The binder covers a patch of the divalent-cation tolerance protein CutA made of an exposed helix, the loop that follows it, and nearby strands bearing aromatic and acidic side chains.

Target sequence: MIEVHVTTHSRDTALKLAKDALGERLAACANIVDQITSLYWWEGQIEHDKESLVIFKTSKARADELTAFIIANHGYDLPAIIRHEEVIPTPEYRRWVHQETKADQ

The binder is a 68-residue miniprotein with an N-terminal loop and two helices.

Starting sequence: QKRKNYGATSEEMIATYTYLIGILERLIEEALAKIDSASESDKKTYERLNRLRRKNIRKLIAAIKKAQ

Here is the predicted structure of the unmutated complex.
């Protein structure tokens, strides 16, 4: 099972990405954590933003297309997308994620 | 206002967008290879998937042009 983590500049962007990705079976589940505080280095300064975090649960088979979809639709030029490989859920949850990410449904 | 790219150069961004276009093009080709022998339901599924993939390719091409 794969988790793909991405931050967005707003909850509305996070929600749109999540709804569209699920609608295309690119992920089985998306969790949105709104109102996160992001601190990061930018041009020699520490920047401070409020963002949203999206956690996609998907299969290995769909993860590459999900990544392409996120970058094409994110709004940042090159967002931080972190892919957690070989995530080990309970067997029933892994089976469900694999089932719900089959493109022919 | 500021678009985040983590200090990536135009060349690095274009390489990423080009790589992702390649993934989508391969998936389109794989779906097209299956259409002739597919059921009518599966054909509709492959066509819908390829419409999304082509839409995302266009967005990535626009991102390449913007980065140039």

All structures and changes in binding here are computed, not measured. Each mutant is made from the parent sequence, the best design so far. Residues belong to the binder unless marked as the target's.

What do Tyr6Pro, Lys44Pro, Leu49Met and Asn56Asp do together? Loop residue Tyr6 rests on target Pro79 and Ala80. In the second helix, Lys44 has no lasting contact, Leu49 meets target Ala103, and Asn56 hydrogen-bonds to target Asn73.

The mutant is predicted to bind more weakly. Asp56 keeps the hydrogen bond, but Pro6 moves to target Trp42, and Lys4 loses its salt bridge to target Asp49. The prolines may distort the loop and helix.

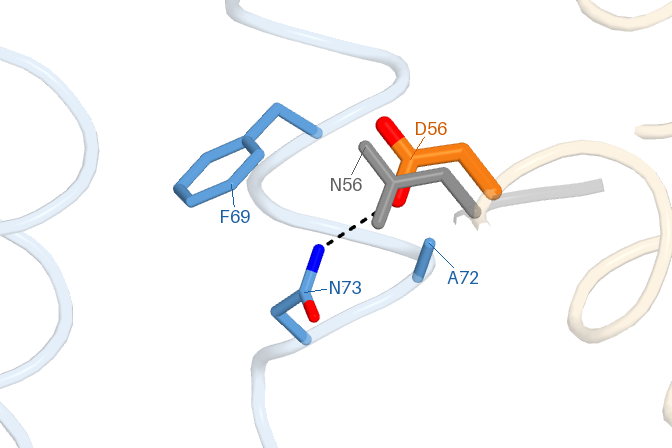
Asn56Asp beside target Phe69, Ala72 and Asn73, with the old side chain gray, the new one orange and target residues blue. Here and below, any dashes link polar atoms that lie close in one sampled model; the text follows the consensus of the predictions, so the two can differ.

What about Lys2Pro, Arg3Lys, Leu52Val and Ala63Lys? Arg3 contacts target Gly75 and Asp77, and Leu52 lies against target Glu24. Neither Lys2 nor Ala63, late in the second helix, has a steady partner.

Predicted binding is much stronger, and this becomes the parent sequence. Lys63 lies along target Ala72 and hydrogen-bonds to the backbone of target His74. That added anchor may help, though no mutation can be credited alone.

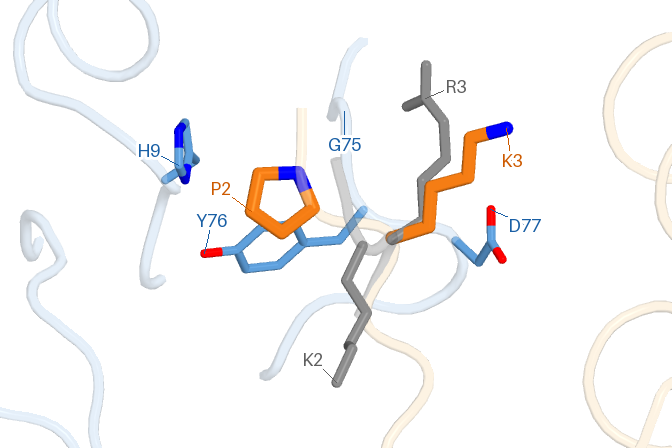
Lys2Pro and Arg3Lys near target His9, Gly75, Tyr76 and Asp77, with the old binder overlaid on the new pose.

How does Leu20Ala fare? Leu20, in the first helix, sits against target Ala68 and Ile71.

It outperforms the parent sequence in silico and is carried forward. Ala20 keeps both contacts, Thr16 reaches target Ile71, Ile23 reaches target Ala68, and Arg26 forms a salt bridge with target Asp64. The smaller side chain probably lets the helix settle closer.

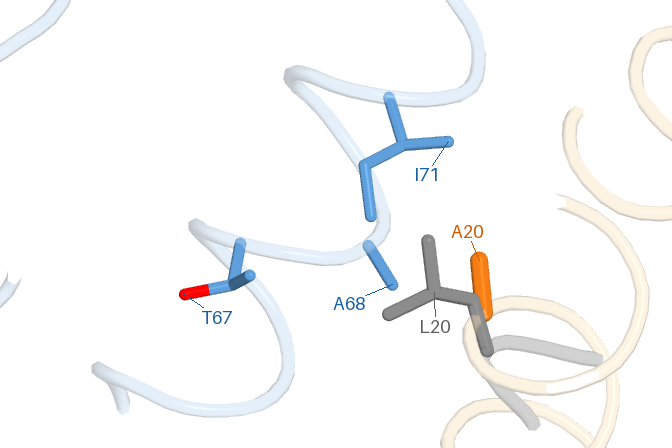
Leu20Ala facing target Thr67, Ala68 and Ile71.

What follows from Asn5Val, Tyr6Leu, Met13Asn and Val52Arg? Asn5 only grazes the target, while Tyr6, Met13 and Val52 touch target Ala80, Asp77 and Glu24, respectively.

The predicted effect is negative. Arg52 gains a salt bridge with target Glu24, but Asn13 makes little contact, and Lys4 loses its backbone hydrogen bonds to target Asp77 and Leu78. Loosening the loop may outweigh the new charge pair.

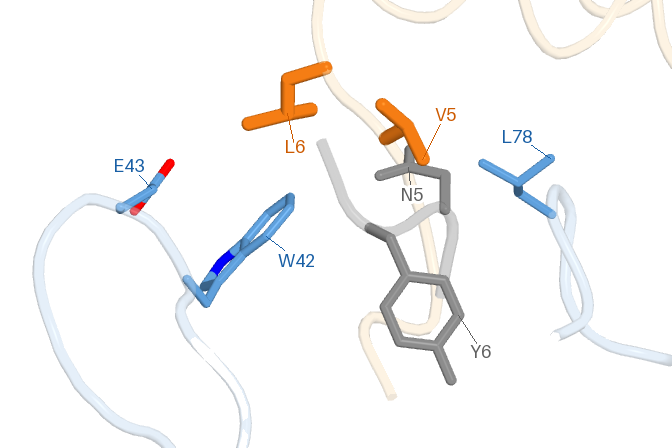
Tyr6Leu and Asn5Val near target Trp42, Glu43 and Leu78, with the old binder overlaid.

Does Pro2Arg make a difference? Pro2 rests against target His9.

Predicted binding is about the same, so the parent sequence stays. Arg2 merely brushes target Trp42 and Tyr76, suggesting that the proline's contact contributes little.

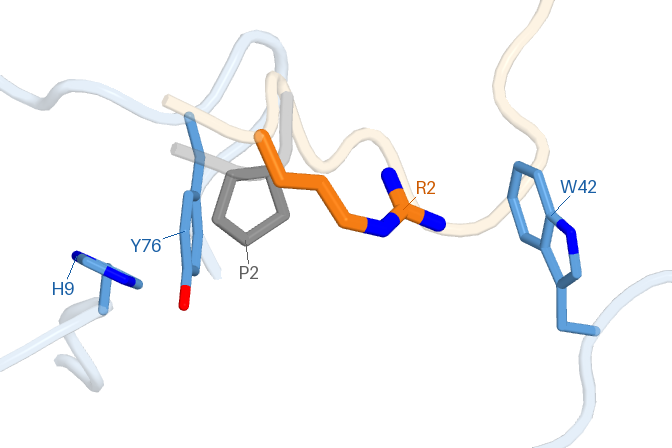
Pro2Arg near target His9, Trp42 and Tyr76.

How do Gln1Tyr, Pro2Tyr, Val52Asn and Asn56Leu combine? Gln1 skims the target, Pro2 meets target His9, Val52 meets target Glu24, and Asn56 bonds to target Asn73.

This mutant is less likely to bind, by the model. The tyrosines find target Tyr76 and Leu78, but Lys4 loses its backbone bonds, and Leu56 trades a hydrogen bond for contact with target Phe69. The added packing apparently cannot replace those polar links.

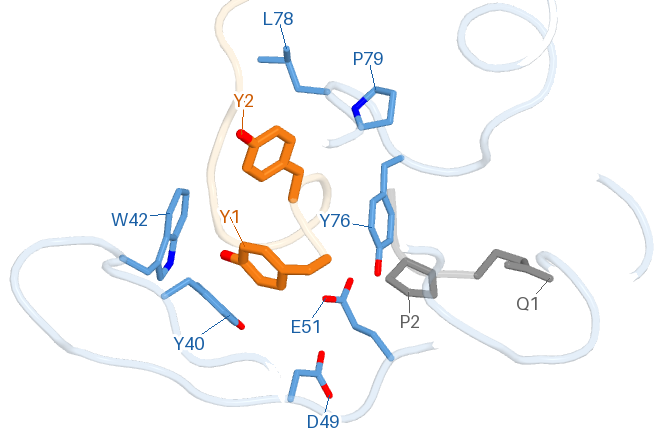
Gln1Tyr and Pro2Tyr near target Tyr76 and Leu78, with the old binder overlaid.

What happens with Tyr6Trp, Arg48Met, Arg53His and Asn56Tyr? Tyr6 touches target Ala80, the arginines form salt bridges with target Glu24 and Glu65, and Asn56 bonds to target Asn73.

Predicted binding is far weaker. Trp6 adds a hydrogen bond to the backbone of target Leu78, and His53 hydrogen-bonds to target Glu65, but both salt bridges and the bond from position 56 disappear. These acidic sites probably favor positive partners.

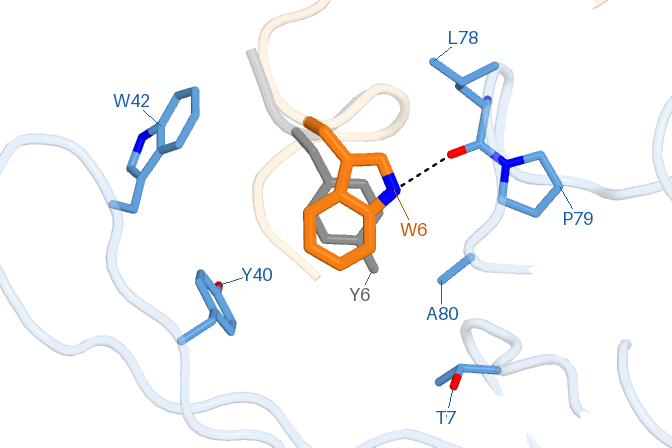
Tyr6Trp among target Trp42, Leu78, Pro79 and Ala80.

Where do Met13Asn, Ala20Asp, Leu49Ile and Lys63Arg lead? In that order, the old residues touch target Asp77, Ala68 with Ile71, Ala103, and Ala72 with His74.

The mutant underperforms by a wide margin in silico. Arg63 pairs with target Asp77, but Asp20 and Thr16 both lose target Ile71, and Ile23 loses target Ala68. A plausible cause is the cost of placing a carboxylate against a nonpolar surface.

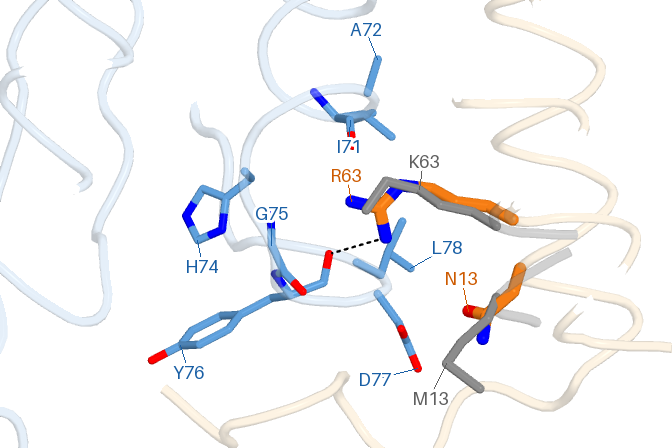
Lys63Arg and Met13Asn around target Ile71, Tyr76, Asp77 and Leu78.

What comes of Gln1Glu, Tyr6Arg, Tyr19His and Lys63Ile? Gln1 and Tyr19 hardly reach the target, Tyr6 meets target Ala80, and Lys63 bonds to target His74.

The predicted effect is strongly negative. Glu1 settles against target Glu51 and Tyr76, yet Arg6 moves to target Trp42, Lys4 loses its backbone bonds, and the Ile63 side chain cannot hydrogen-bond. Anchors near both ends of the binder appear to suffer.

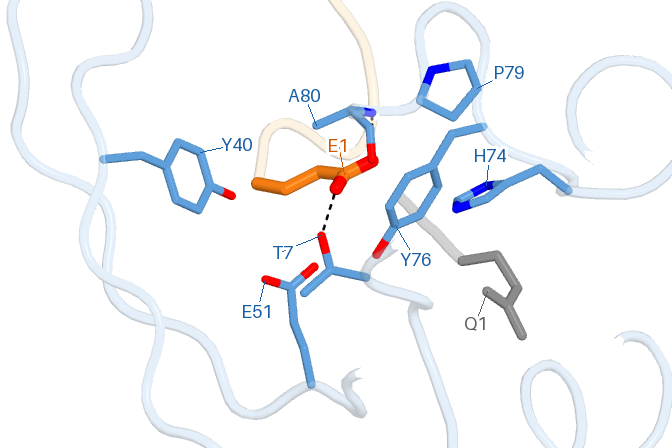
Gln1Glu near target Thr7, Glu51, Tyr76 and Ala80, with the old binder overlaid.

What does Val52Thr do? Val52 leans on target Glu24.

Predicted binding is essentially unchanged, and valine stays. Threonine keeps the contact, probably because the two side chains have similar shapes.

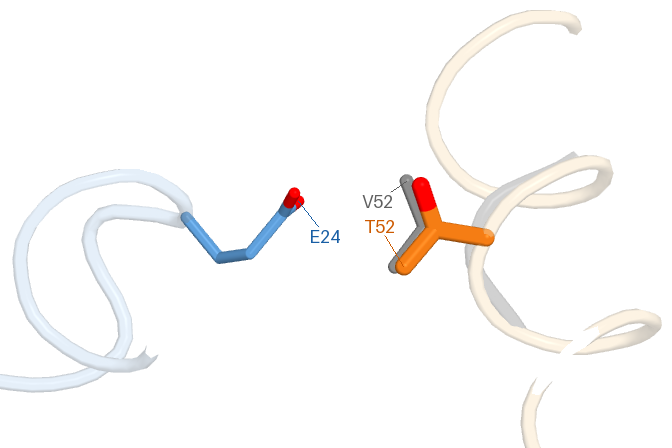
Val52Thr beside target Glu24.

And Pro2Ala, which replaces the ring lying against target His9?

The mutant performs on a par with the parent sequence in silico and is not kept. Ala2 makes only glancing contacts, again suggesting a tolerant position.

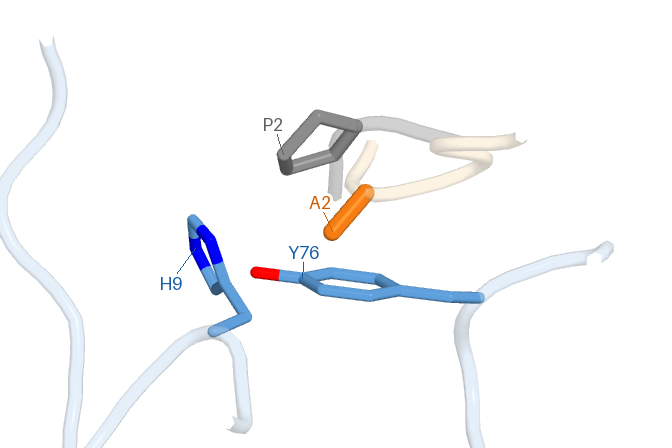
Pro2Ala near target His9 and Tyr76.

How does Lys63Arg behave alone? Lys63 lies on target Ala72 and bonds to the backbone of target His74.

The predicted effect is neutral, so lysine remains. Arg63 hydrogen-bonds to the backbone of both residues, so either long, positive donor seems to serve. This mutation alone is therefore unlikely to explain the loss in the mutant containing Ala20Asp.

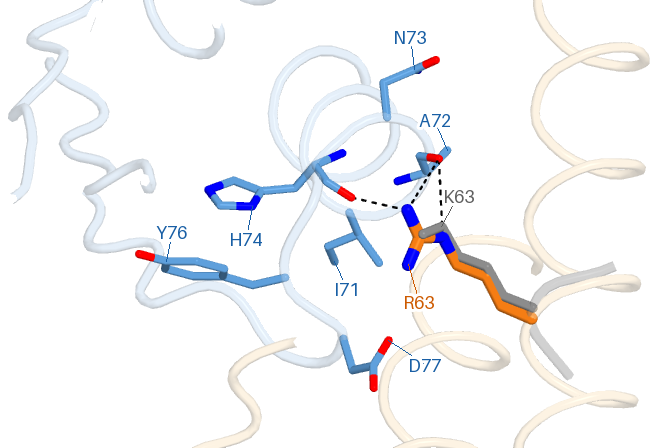
Lys63Arg beside target Ala72, Asn73 and His74.

What results from Gly7Lys, Met13Thr, Leu49Val and Asn56Asp? Gly7 grazes target Trp42, Met13 and Leu49 touch target Asp77 and Ala103, and Asn56 bonds to target Asn73.

The model makes this mutant less likely to bind. Asp56 preserves its contacts, but the shorter Thr13 and Val49 scarcely reach their partners, and Lys4 loses its backbone bonds. Several losses may add up.

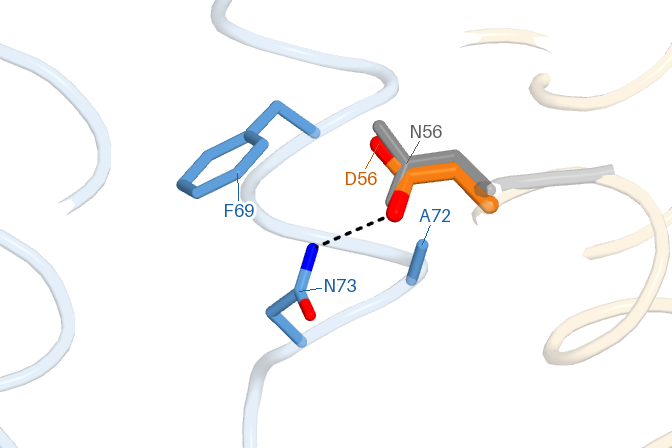
Asn56Asp with target Phe69, Ala72 and Asn73.

How do Pro2Lys, Tyr6His, Ala20Met and Lys63Ala fare? In order, the old residues contact target His9, Ala80, Ala68 with Ile71, and Ala72 with His74.

Predicted binding is weaker. Lys2 gains a salt bridge with target Asp49, and His6 bonds to the backbone of target Ala80. However, Ala63 has no steady contact, and Thr16 and Ile23 lose the contacts they gained with Ala20. Methionine may prop the helix away, as leucine seems to do.

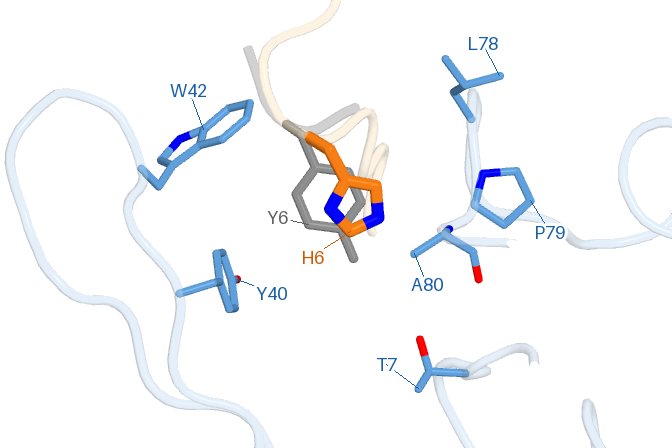
Tyr6His near target Trp42, Pro79 and Ala80.

What is the effect of Lys4Arg, Tyr17Trp, Val52Ala and Leu60Phe? Lys4 pairs with target Asp49 and Glu51 while lying against target Tyr40 and Tyr76. Tyr17 bonds to the backbone of target Asp77, Val52 meets target Glu24, and Leu60 covers target Ile71 and Ala72.

The mutant is predicted to bind much more weakly. Phe60 keeps its contacts, but Arg4 retains only target Tyr76, Trp17 loses the hydrogen bond, and Ala52 falls out of contact. Position 4 may need lysine's shape as well as its charge, though the other mutations could share the blame.

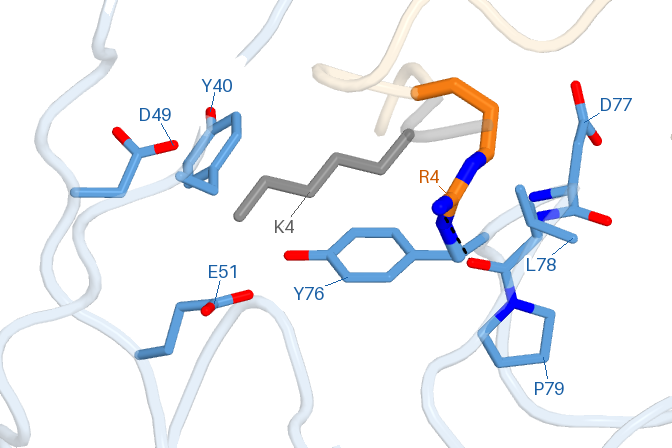
Lys4Arg among target Tyr40, Asp49, Glu51 and Tyr76.

What do Lys4Asn, Thr16Trp, Ile23Tyr and Thr45Asn bring? Lys4 bridges target Asp49 and Glu51, Thr16 touches target Ile71 and Leu78, Ile23 meets target Asp64 and Ala68, and Thr45 meets target Ala103 and Asp104.

In silico, the mutant greatly underperforms. The binder shifts on the target, and Asn4 touches only target Trp42, without salt bridges or backbone bonds. Lost charge and added bulk on the first helix could both contribute.

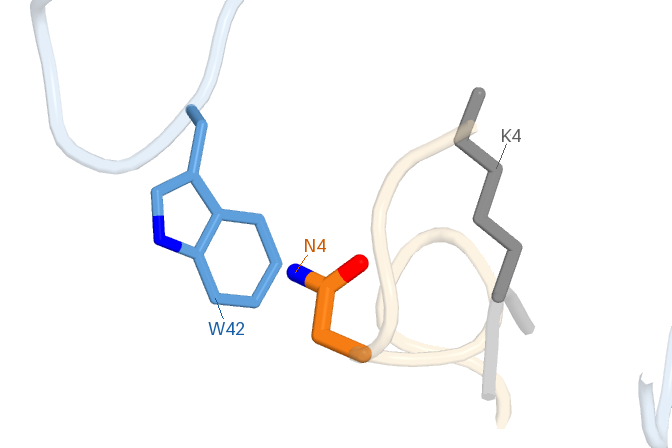
Lys4Asn beside target Trp42, with the old binder overlaid.

The best design overall carries Lys2Pro, Arg3Lys, Leu20Ala, Leu52Val and Ala63Lys. It is predicted to bind much more tightly than the starting design, and its interface is modelled with confidence.

Final sequence: QPKKNYGATSEEMIATYTYAIGILERLIEEALAKIDSASESDKKTYERLNRVRRKNIRKLIAKIKKAQ

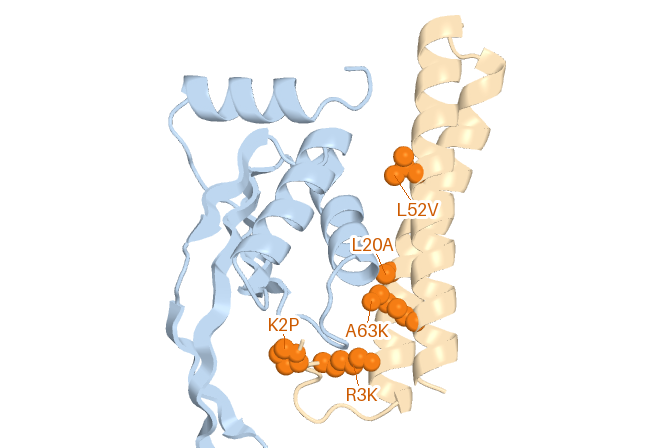
The final complex, with the target pale blue, the binder pale orange and side chains that differ from the start as orange spheres.

In the binder's loop, the predictions favor Lys4, paired with target Asp49 and Glu51 and backbone-bonded to target Asp77 and Leu78, with Tyr6 on target Ala80. In the first helix, they favor a small nonpolar residue at position 20 against target Ala68 and Ile71, supported by Met13, Thr16, Tyr17 and Ile23. In the second, they favor arginines at 48 and 53 facing target Glu24 and Glu65, asparagine at 56 for target Asn73, and lysine or arginine at 63 reaching the target backbone.

Only the gain at position 20 is isolated by a single mutation, and the other preferences are inferred largely from combinations. Position 2 tolerates variety, and position 52 accepts valine or threonine. The predictions argue against bulk or charge at 20, removing the positive partners of the target's acids, and gaining loop contacts at the expense of those made by Lys4.